Designing a minibinder against a grass glycosyltransferase

The target is a glycosyltransferase from the grass family, Poaceae, or possibly one domain of it. The site is built largely from loops and helices and mixes hydrophobic, polar and charged side chains. The binder has 77 residues and four helices.

Target sequence: MQRPGVLIVLEEKFTGLAELLTKVATDDGTVIITSVNEAWARLGSLLDLFLASFKNGEGIAHLLNHTLIIAMDTITLARCEAVHPHCYLHEVTSANVSSANRFMTKSYLELIWARLEVPQHILQLGYNYLSTDVDVMWLRNPFRYINLYTDMAMSTDGFNGNVDDLKNVGNGGFYYIRSTNRTVEMLKRWRAARSQFPSAHDQGVLNEIKADLAAGELQIKFVFLETTLFDGFCQFHGEMDKVCTMHAICCIGLENKVHDLRNLAADWKNYTSVASMEKRTGKHRWTPPNRCKASMRQH

Starting binder: SEEDKIKKEIKKVFKKLKKKYPKYKKKLKKAEKILLKILKHPDNDEDGFSDFDYFLYLVMDEKERKQFFSFFFSFFF

Predicted structure:
Amino acid sequence: MQRPGVLIVLEEKFTGLAELLTKVATDDGTVIITSVNEAWARLGSLLDLFLASFKNGEGIAHLLNHTLIIAMDTITLARCEAVHPHCYLHEVTSANVSSANRFMTKSYLELIWARLEVPQHILQLGYNYLSTDVDVMWLRNPFRYINLYTDMAMSTDGFNGNVDDLKNVGNGGFYYIRSTNRTVEMLKRWRAARSQFPSAHDQGVLNEIKADLAAGELQIKFVFLETTLFDGFCQFHGEMDKVCTMHAICCIGLENKVHDLRNLAADWKNYTSVASMEKRTGKHRWTPPNRCKASMRQH
Amino acid sequence: SEEDKIKKEIKKVFKKLKKKYPKYKKKLKKAEKILLKILKHPDNDEDGFSDFDYFLYLVMDEKERKQFFSFFFSFFF
């Protein structure tokens, strides 16, 4: 009877999640998850682009059946239920934020770290998960590049050429964790390490501790996903014949993300509408993400 | 305001960093400007930290980034 009280408390906190996962997970027990707030979920925002990318992607529309959208409030839940069959409410009960969400505020940091609560429970229930932000466009199936024996696979902002190199800076906007006793403990240690860096975010803390997790008793096997396949605005490759995902990172401002991703969605649709021989002409290129590039410039 | 309080704290931490690591003063000035730009354009997601992490990756080496992270993010709000 190991941890019967913890399981009871987790069921009460995560009401209905276990049942939902039996319906959403793949045959091998994997669920795609994304956490979304109201600004990202509203009509014409990032969630719409995200969902459309699966439908316009090469052979990946079925992955939406395995995608669980975690709504951070009831307004977002209502929007999710209007556009997707698998929605789960995870309300963070921290202070009522009546002003604009301010980067690095206590309430903002609470929301960021709260995003690990549902994933931790998913692992404890024995499900693998792939976490994706909704500013990631899905273009091809990423699971063909995720090794079954990997404990954690992470996208990177800038890939250094070696998938096994812990010097790669992992990005928390797209990552996979296989459910094991070791990865359940890894996630607990990740959340606990917040106390060492109380003003830091989850991605930053993981990058600080990942070498210890790999070399320590847990022996966590990290793999870093190469940017030619898992592309983004930081280290932009733009290879349309190879790309699996496009992440609107290195971009300050929701409006800039939406603008540039709309252009990329249109470019992808044009690219996929033509015969293979026309694709080889090199006439199909991404519209450069110029609003995002400009948002990062200093004067 | 809460934004003004955070802005003051950011400036205070960077002042200490510039004194502790005078060799990196120019890089630290650039990092401070990006962080304050992110603060003025509140993002309803966590990408502000990811954008900042990448900026540090571009302007600092691995040792400098570890020193920066250990110093900057050890403060309480």

All structures and effects on binding here are a prediction model's estimates, not measurements. Each variant is compared with the working design, the best so far, which is initially the starting binder. Mutations always belong to the binder.

Variant 1. What does Glu2Ile/Phe75Val do to affinity? Glu2, in helix 1, rests on target Thr105, while Phe75, in the tail, has no stable contact. Prediction: affinity decreases. Ile2 only grazes target Arg102, Val75 stays unengaged, and binder Asp53 and Phe69 lose some contacts. Neither mutation can be blamed individually.

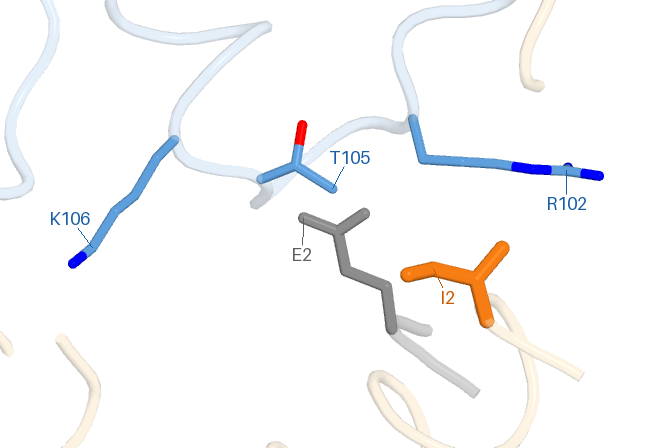
Glu2Ile near target Arg102, Thr105 and Lys106, with the old side chain gray, the new one orange and target residues blue. Only one of the repeated predictions is pictured each time, with dashes for its possible hydrogen bonds; only those that persist from model to model count as bonds in the text.

Variant 2. How would a binder carrying Lys33Leu/Asn44Tyr compare? Lys33, in helix 2, brushes target Gln298, and Asn44, in the following loop, skims target Asn37, Ala39, Trp40 and Asn101. Prediction: much lower affinity. The binder can no longer be placed reliably. Tyrosine may crowd the loop, but such light original contacts explain little.

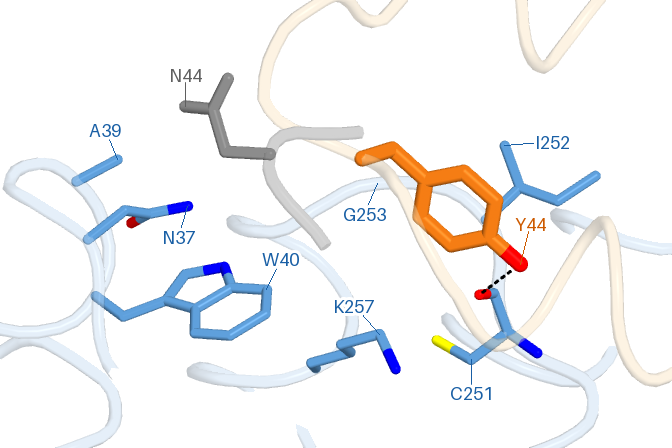
Asn44Tyr with target Asn37, Ala39, Trp40 and Ile252.

Variant 3. Does Phe73Leu/Phe76Asn hurt binding? Phe73, in helix 4, lies against target Ser199 and Ala200, and Phe76, in the tail, just reaches target Pro198. Prediction: yes, it hurts. Leu73 keeps a backbone hydrogen bond to target Ser199 and meets Phe197 and Ala200, but Asn76 has no lasting contact. Binder Phe69 also loses some packing, so removing the rings may loosen this end.

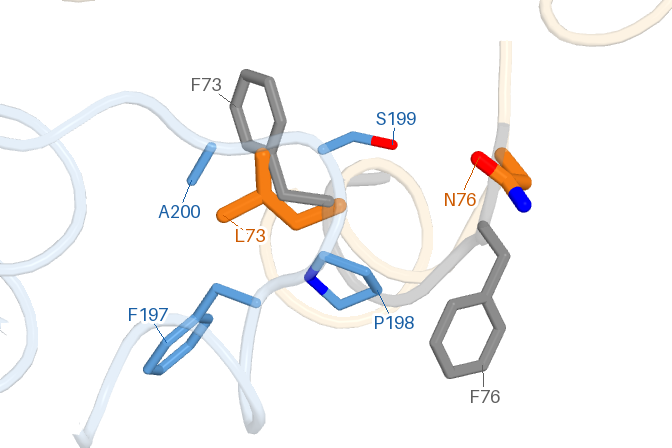
Phe73Leu/Phe76Asn beside target Phe197, Pro198, Ser199 and Ala200.

Variant 4. Would Tyr54Ser be a step backward? Tyr54, in helix 3, presses on target Asp157, Cys234 and Cys250 and hydrogen-bonds to the Cys234 backbone. Prediction: no, a step forward. Ser54 hydrogen-bonds to target Asp157 and still touches Cys250, while binder Asp47 and Gly48 gain contacts. A small hydroxyl side chain probably satisfies the carboxylate and lets the helix settle. This becomes the working design.

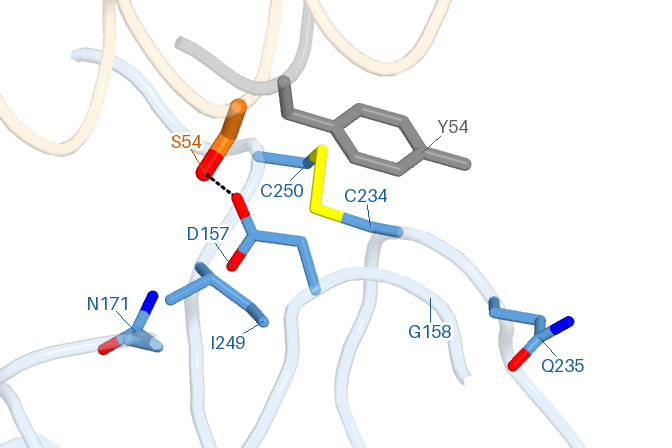
Tyr54Ser among target Asp157, Cys234 and Cys250.

Variant 5. How does Asn44Val affect affinity? Loop residue Asn44 now sits at the fringe of target Trp40 and Leu254. Prediction: no discernible effect. Val44 only brushes target Phe103 and Tyr108, apparently exchanging one marginal role for another. Asn44 stays.

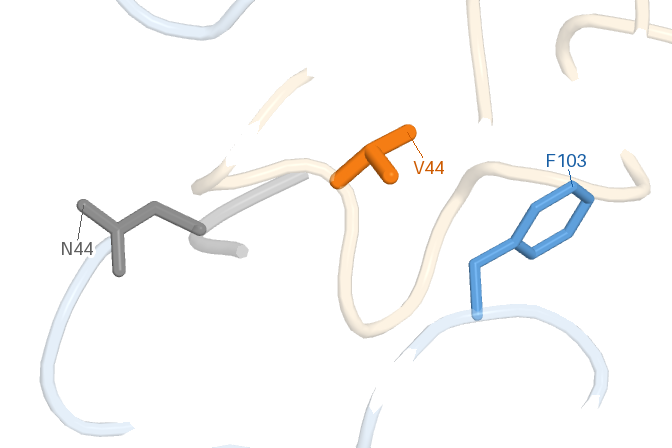
Asn44Val near target Phe103, with the old binder overlaid on the new pose.

Variant 6. Suppose the only change is Asp53Pro: how would affinity compare? Asp53, in helix 3, hydrogen-bonds to target His201 and Gln203. Prediction: far lower affinity. No dependable binding arrangement emerges. Proline cannot replace those side-chain bonds and, lacking a backbone NH, probably distorts the helix too.

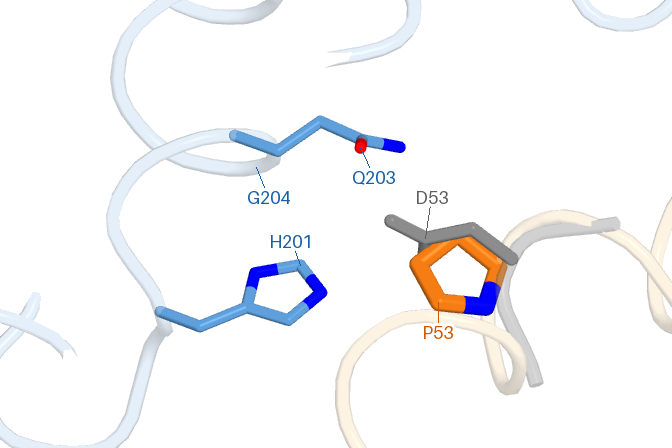
Asp53Pro beside target His201, Gln203 and Gly204.

Variant 7. Does Ile38Met harm binding? Ile38, in helix 2, contacts target Phe103 and Ile252. Prediction: no, binding is essentially unchanged. Met38 reaches the same partners, although binder Leu39 slips off target Phe103. Either hydrophobic side chain seems to suit this patch, and Ile38 stays.

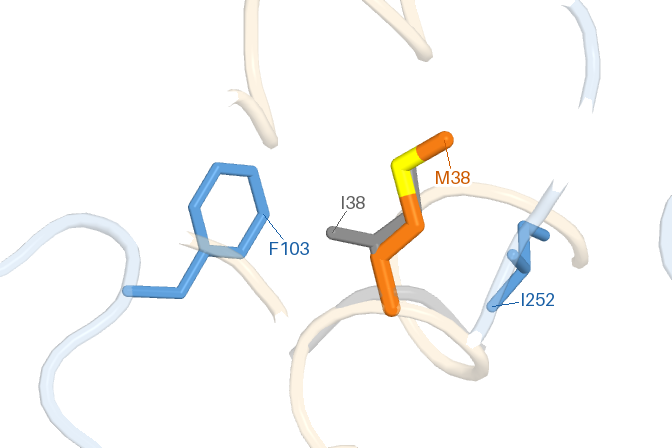
Ile38Met with target Phe103 and Ile252.

Variant 8. Would Asp45Ser/Glu46Phe set the binder back? In the loop before helix 3, Asp45 grazes target Tyr108, while Glu46 lies on target Asn37 and Trp40 and forms a salt bridge with Arg115. Prediction: no, binding improves. Ser45 meets target Trp40, and Phe46 nestles among target Ser35, Val36, Asn37, Trp40, Leu111, Ile112 and Arg115. Filling this partly hydrophobic pocket plausibly outweighs the lost salt bridge, though serine may contribute. Both mutations join the working design.

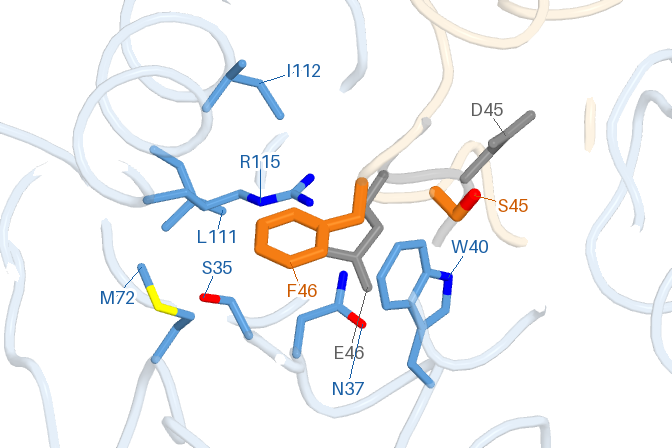
Asp45Ser/Glu46Phe with target Asn37, Trp40, Leu111, Ile112 and Arg115.

Variant 9. What is the effect of Ile10Leu/Asp47Asn? Ile10, in helix 1, touches target Met104. Loop residue Asp47 rests on target Trp40 and pairs with Lys257, but lies near the like-charged Asp135. Prediction: affinity increases. Leu10 keeps its partner, and Asn47 hydrogen-bonds to target Arg115 and Asp133. A neutral amide likely relieves repulsion while serving as both donor and acceptor, although leucine's share is unknown. Both mutations are carried forward.

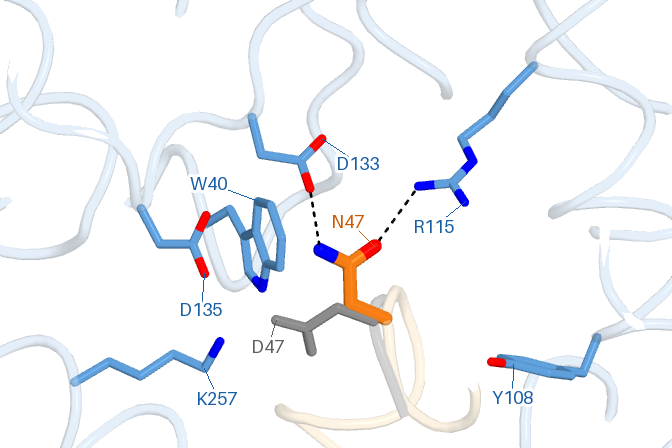
Asp47Asn among target Trp40, Arg115, Asp133, Asp135 and Lys257.

Variant 10. How would a version with Phe49Tyr/Ser50Phe compare? In helix 3, Phe49 sits among target Phe103, Met104, Tyr108, Leu109 and His201, and Ser50 hydrogen-bonds to target Gln203. Prediction: much lower affinity. Tyr49 loses target Leu109 and a backbone bond to Tyr108. Phe50 presses on target Gly172, His201 and Gln203 without serine's hydrogen bond. The added bulk may be too much at either position.

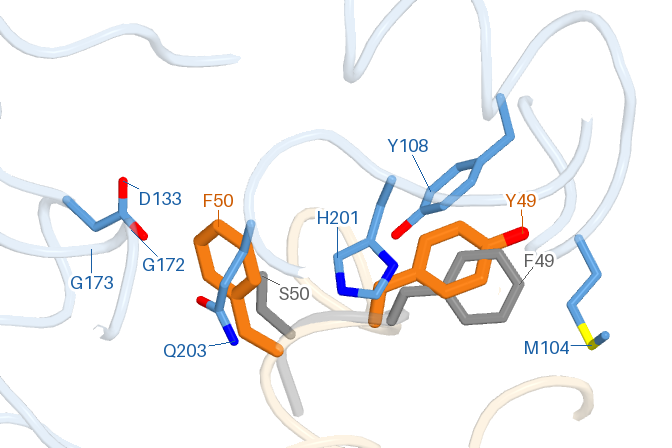
Phe49Tyr/Ser50Phe near target Met104, Tyr108, Gly172, His201 and Gln203.

Variant 11. Does His41Lys weaken binding? His41, in the loop after helix 2, only skims target Gly253. Prediction: no, binding stays about the same. Lys41 forms a salt bridge with target Glu255, but ion pairs at an interface's edge often gain little over contact with water, which may apply here. His41 stays.

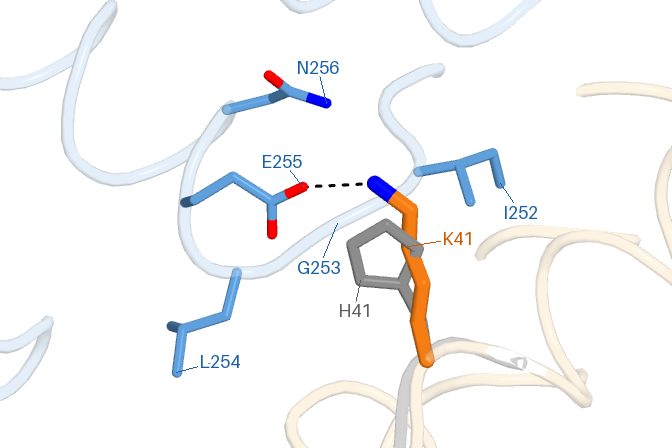
His41Lys beside target Gly253, Leu254 and Glu255.

Variant 12. Would Asp43Val/Phe69Arg be a step backward? Loop residue Asp43 touches target Ala39 and Leu254 and forms a salt bridge with Arg42. Phe69, in helix 4, covers target Phe197, Ala200, Gly204 and Glu208. Prediction: yes, binding worsens sharply. Val43 loses the salt bridge and most contact. Arg69 pairs with target Glu208 but abandons the nonpolar patch. Either loss could be responsible.

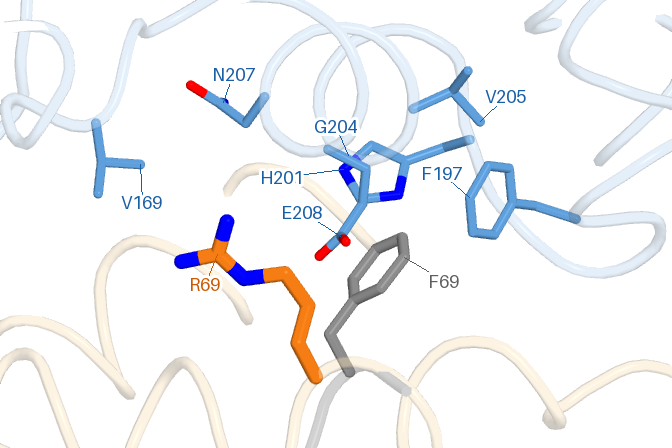
Phe69Arg near target Phe197, Gly204 and Glu208.

Variant 13. What does Leu39Gln/Phe46Pro do to affinity? Leu39, in helix 2, leans on target Arg102 and Phe103, while Phe46 fills the pocket by target Trp40, Met72 and Leu111. Prediction: affinity decreases. Gln39 keeps only target Phe103, and Pro46 is left with target Trp40 and a backbone bond to Tyr108. The largely emptied pocket is a likely cause, though glutamine may add to it.

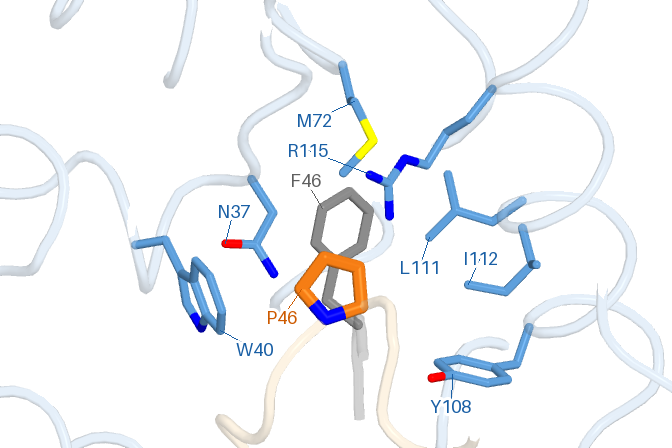
Phe46Pro with target Trp40, Met72, Tyr108, Leu111 and Arg115.

Variant 14. If Phe77Lys were the sole difference, how would the binder compare? The terminal Phe77 lies on target Met104, Leu109 and Ser199. Prediction: lower affinity. Lys77 loses the hydrophobic partners and only grazes target Ser199. A charged, flexible side chain is presumably a poor cover for this greasy surface.

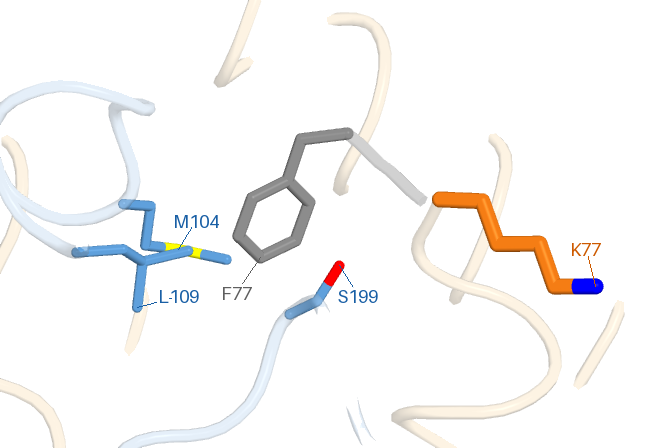
Phe77Lys near target Met104, Leu109 and Ser199.

Variant 15. Does Phe46Tyr/Phe49Val hurt binding? Phe46 occupies the target's Trp40 pocket, and Phe49 spans target Phe103, Met104, Tyr108, Leu109 and His201. Prediction: yes, severely. Tyr46 retains only target Arg115, suggesting that the pocket does not accommodate its hydroxyl. The shorter Val49 misses target Met104 and Leu109. The two effects cannot be separated.

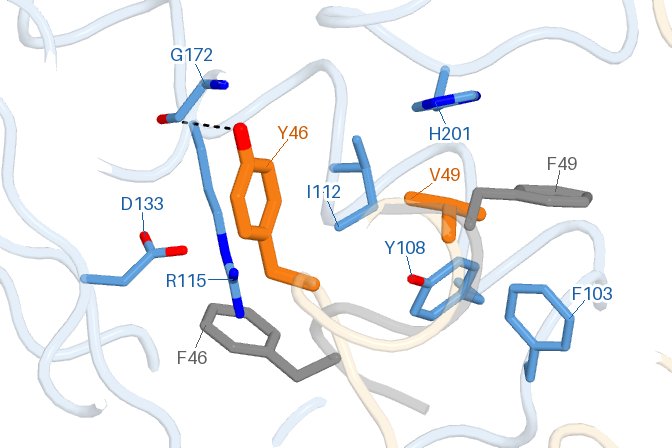
Phe46Tyr/Phe49Val among target Phe103, Tyr108, Ile112, Arg115 and His201.

Variant 16. Would Phe75Ser lose ground? Phe75, in the tail, now hydrogen-bonds through its backbone to target Ser199. Prediction: no, it is more like standing still. Ser75 has no persistent contact, and binder Phe73 also loses its bond to target Ser199. The ring was not packing against the target, which may explain the tolerance. Phe75 stays.

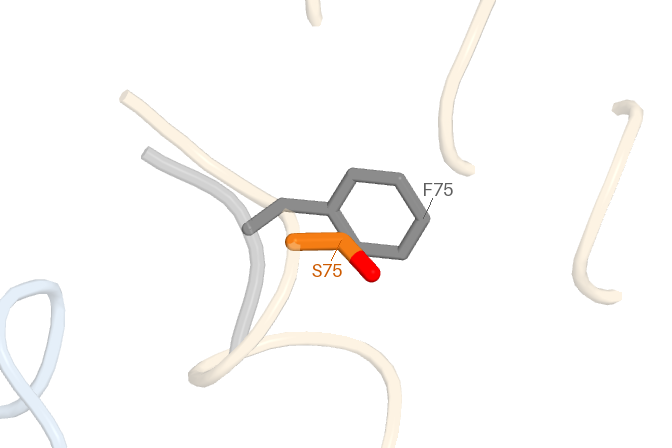
Phe75Ser, with no target residue near enough to be drawn.

The best design overall is variant 9, which carries Ile10Leu/Asp45Ser/Glu46Phe/Asp47Asn/Tyr54Ser. It is predicted to bind far better than the starting binder, with a confidently modelled interface.

Final binder: SEEDKIKKELKKVFKKLKKKYPKYKKKLKKAEKILLKILKHPDNSFNGFSDFDSFLYLVMDEKERKQFFSFFFSFFF

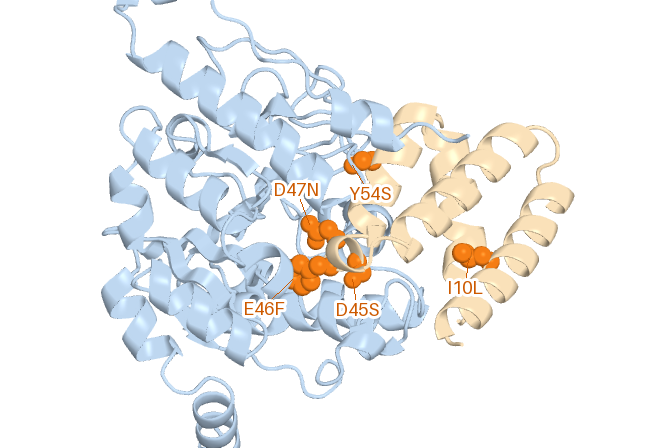
The final complex, with the target pale blue, the binder pale orange and side chains that differ from the start as orange spheres.

What does this target want from a binder? The predictions favor phenylalanines on its hydrophobic surfaces: binder Phe46 in the pocket by target Trp40 and Leu111, Phe49 against target Phe103 and Tyr108, Phe69 and Phe73 around target Ala200, and Phe77 on target Met104 and Leu109. Of these, only Phe77 is tested alone.

At polar spots, the predictions favor compact hydrogen-bonding side chains: binder Asn47 for target Arg115 and Asp133, Ser50 and Asp53 for target Gln203 and its surroundings, and Ser54 for target Asp157. Binder Asp43 supplies a charge partner for target Arg42. There appears to be some freedom at binder positions 38 (methionine), 41 (lysine), 44 (valine) and 75 (serine).

The predictions argue against proline at binder position 53, tyrosine at 54 and lysine at 77. With less certainty, because the mutations come in pairs, they also discourage a negative charge at 47, a large ring at 50, arginine at 69, and replacing Phe46 or Phe49, even with tyrosine.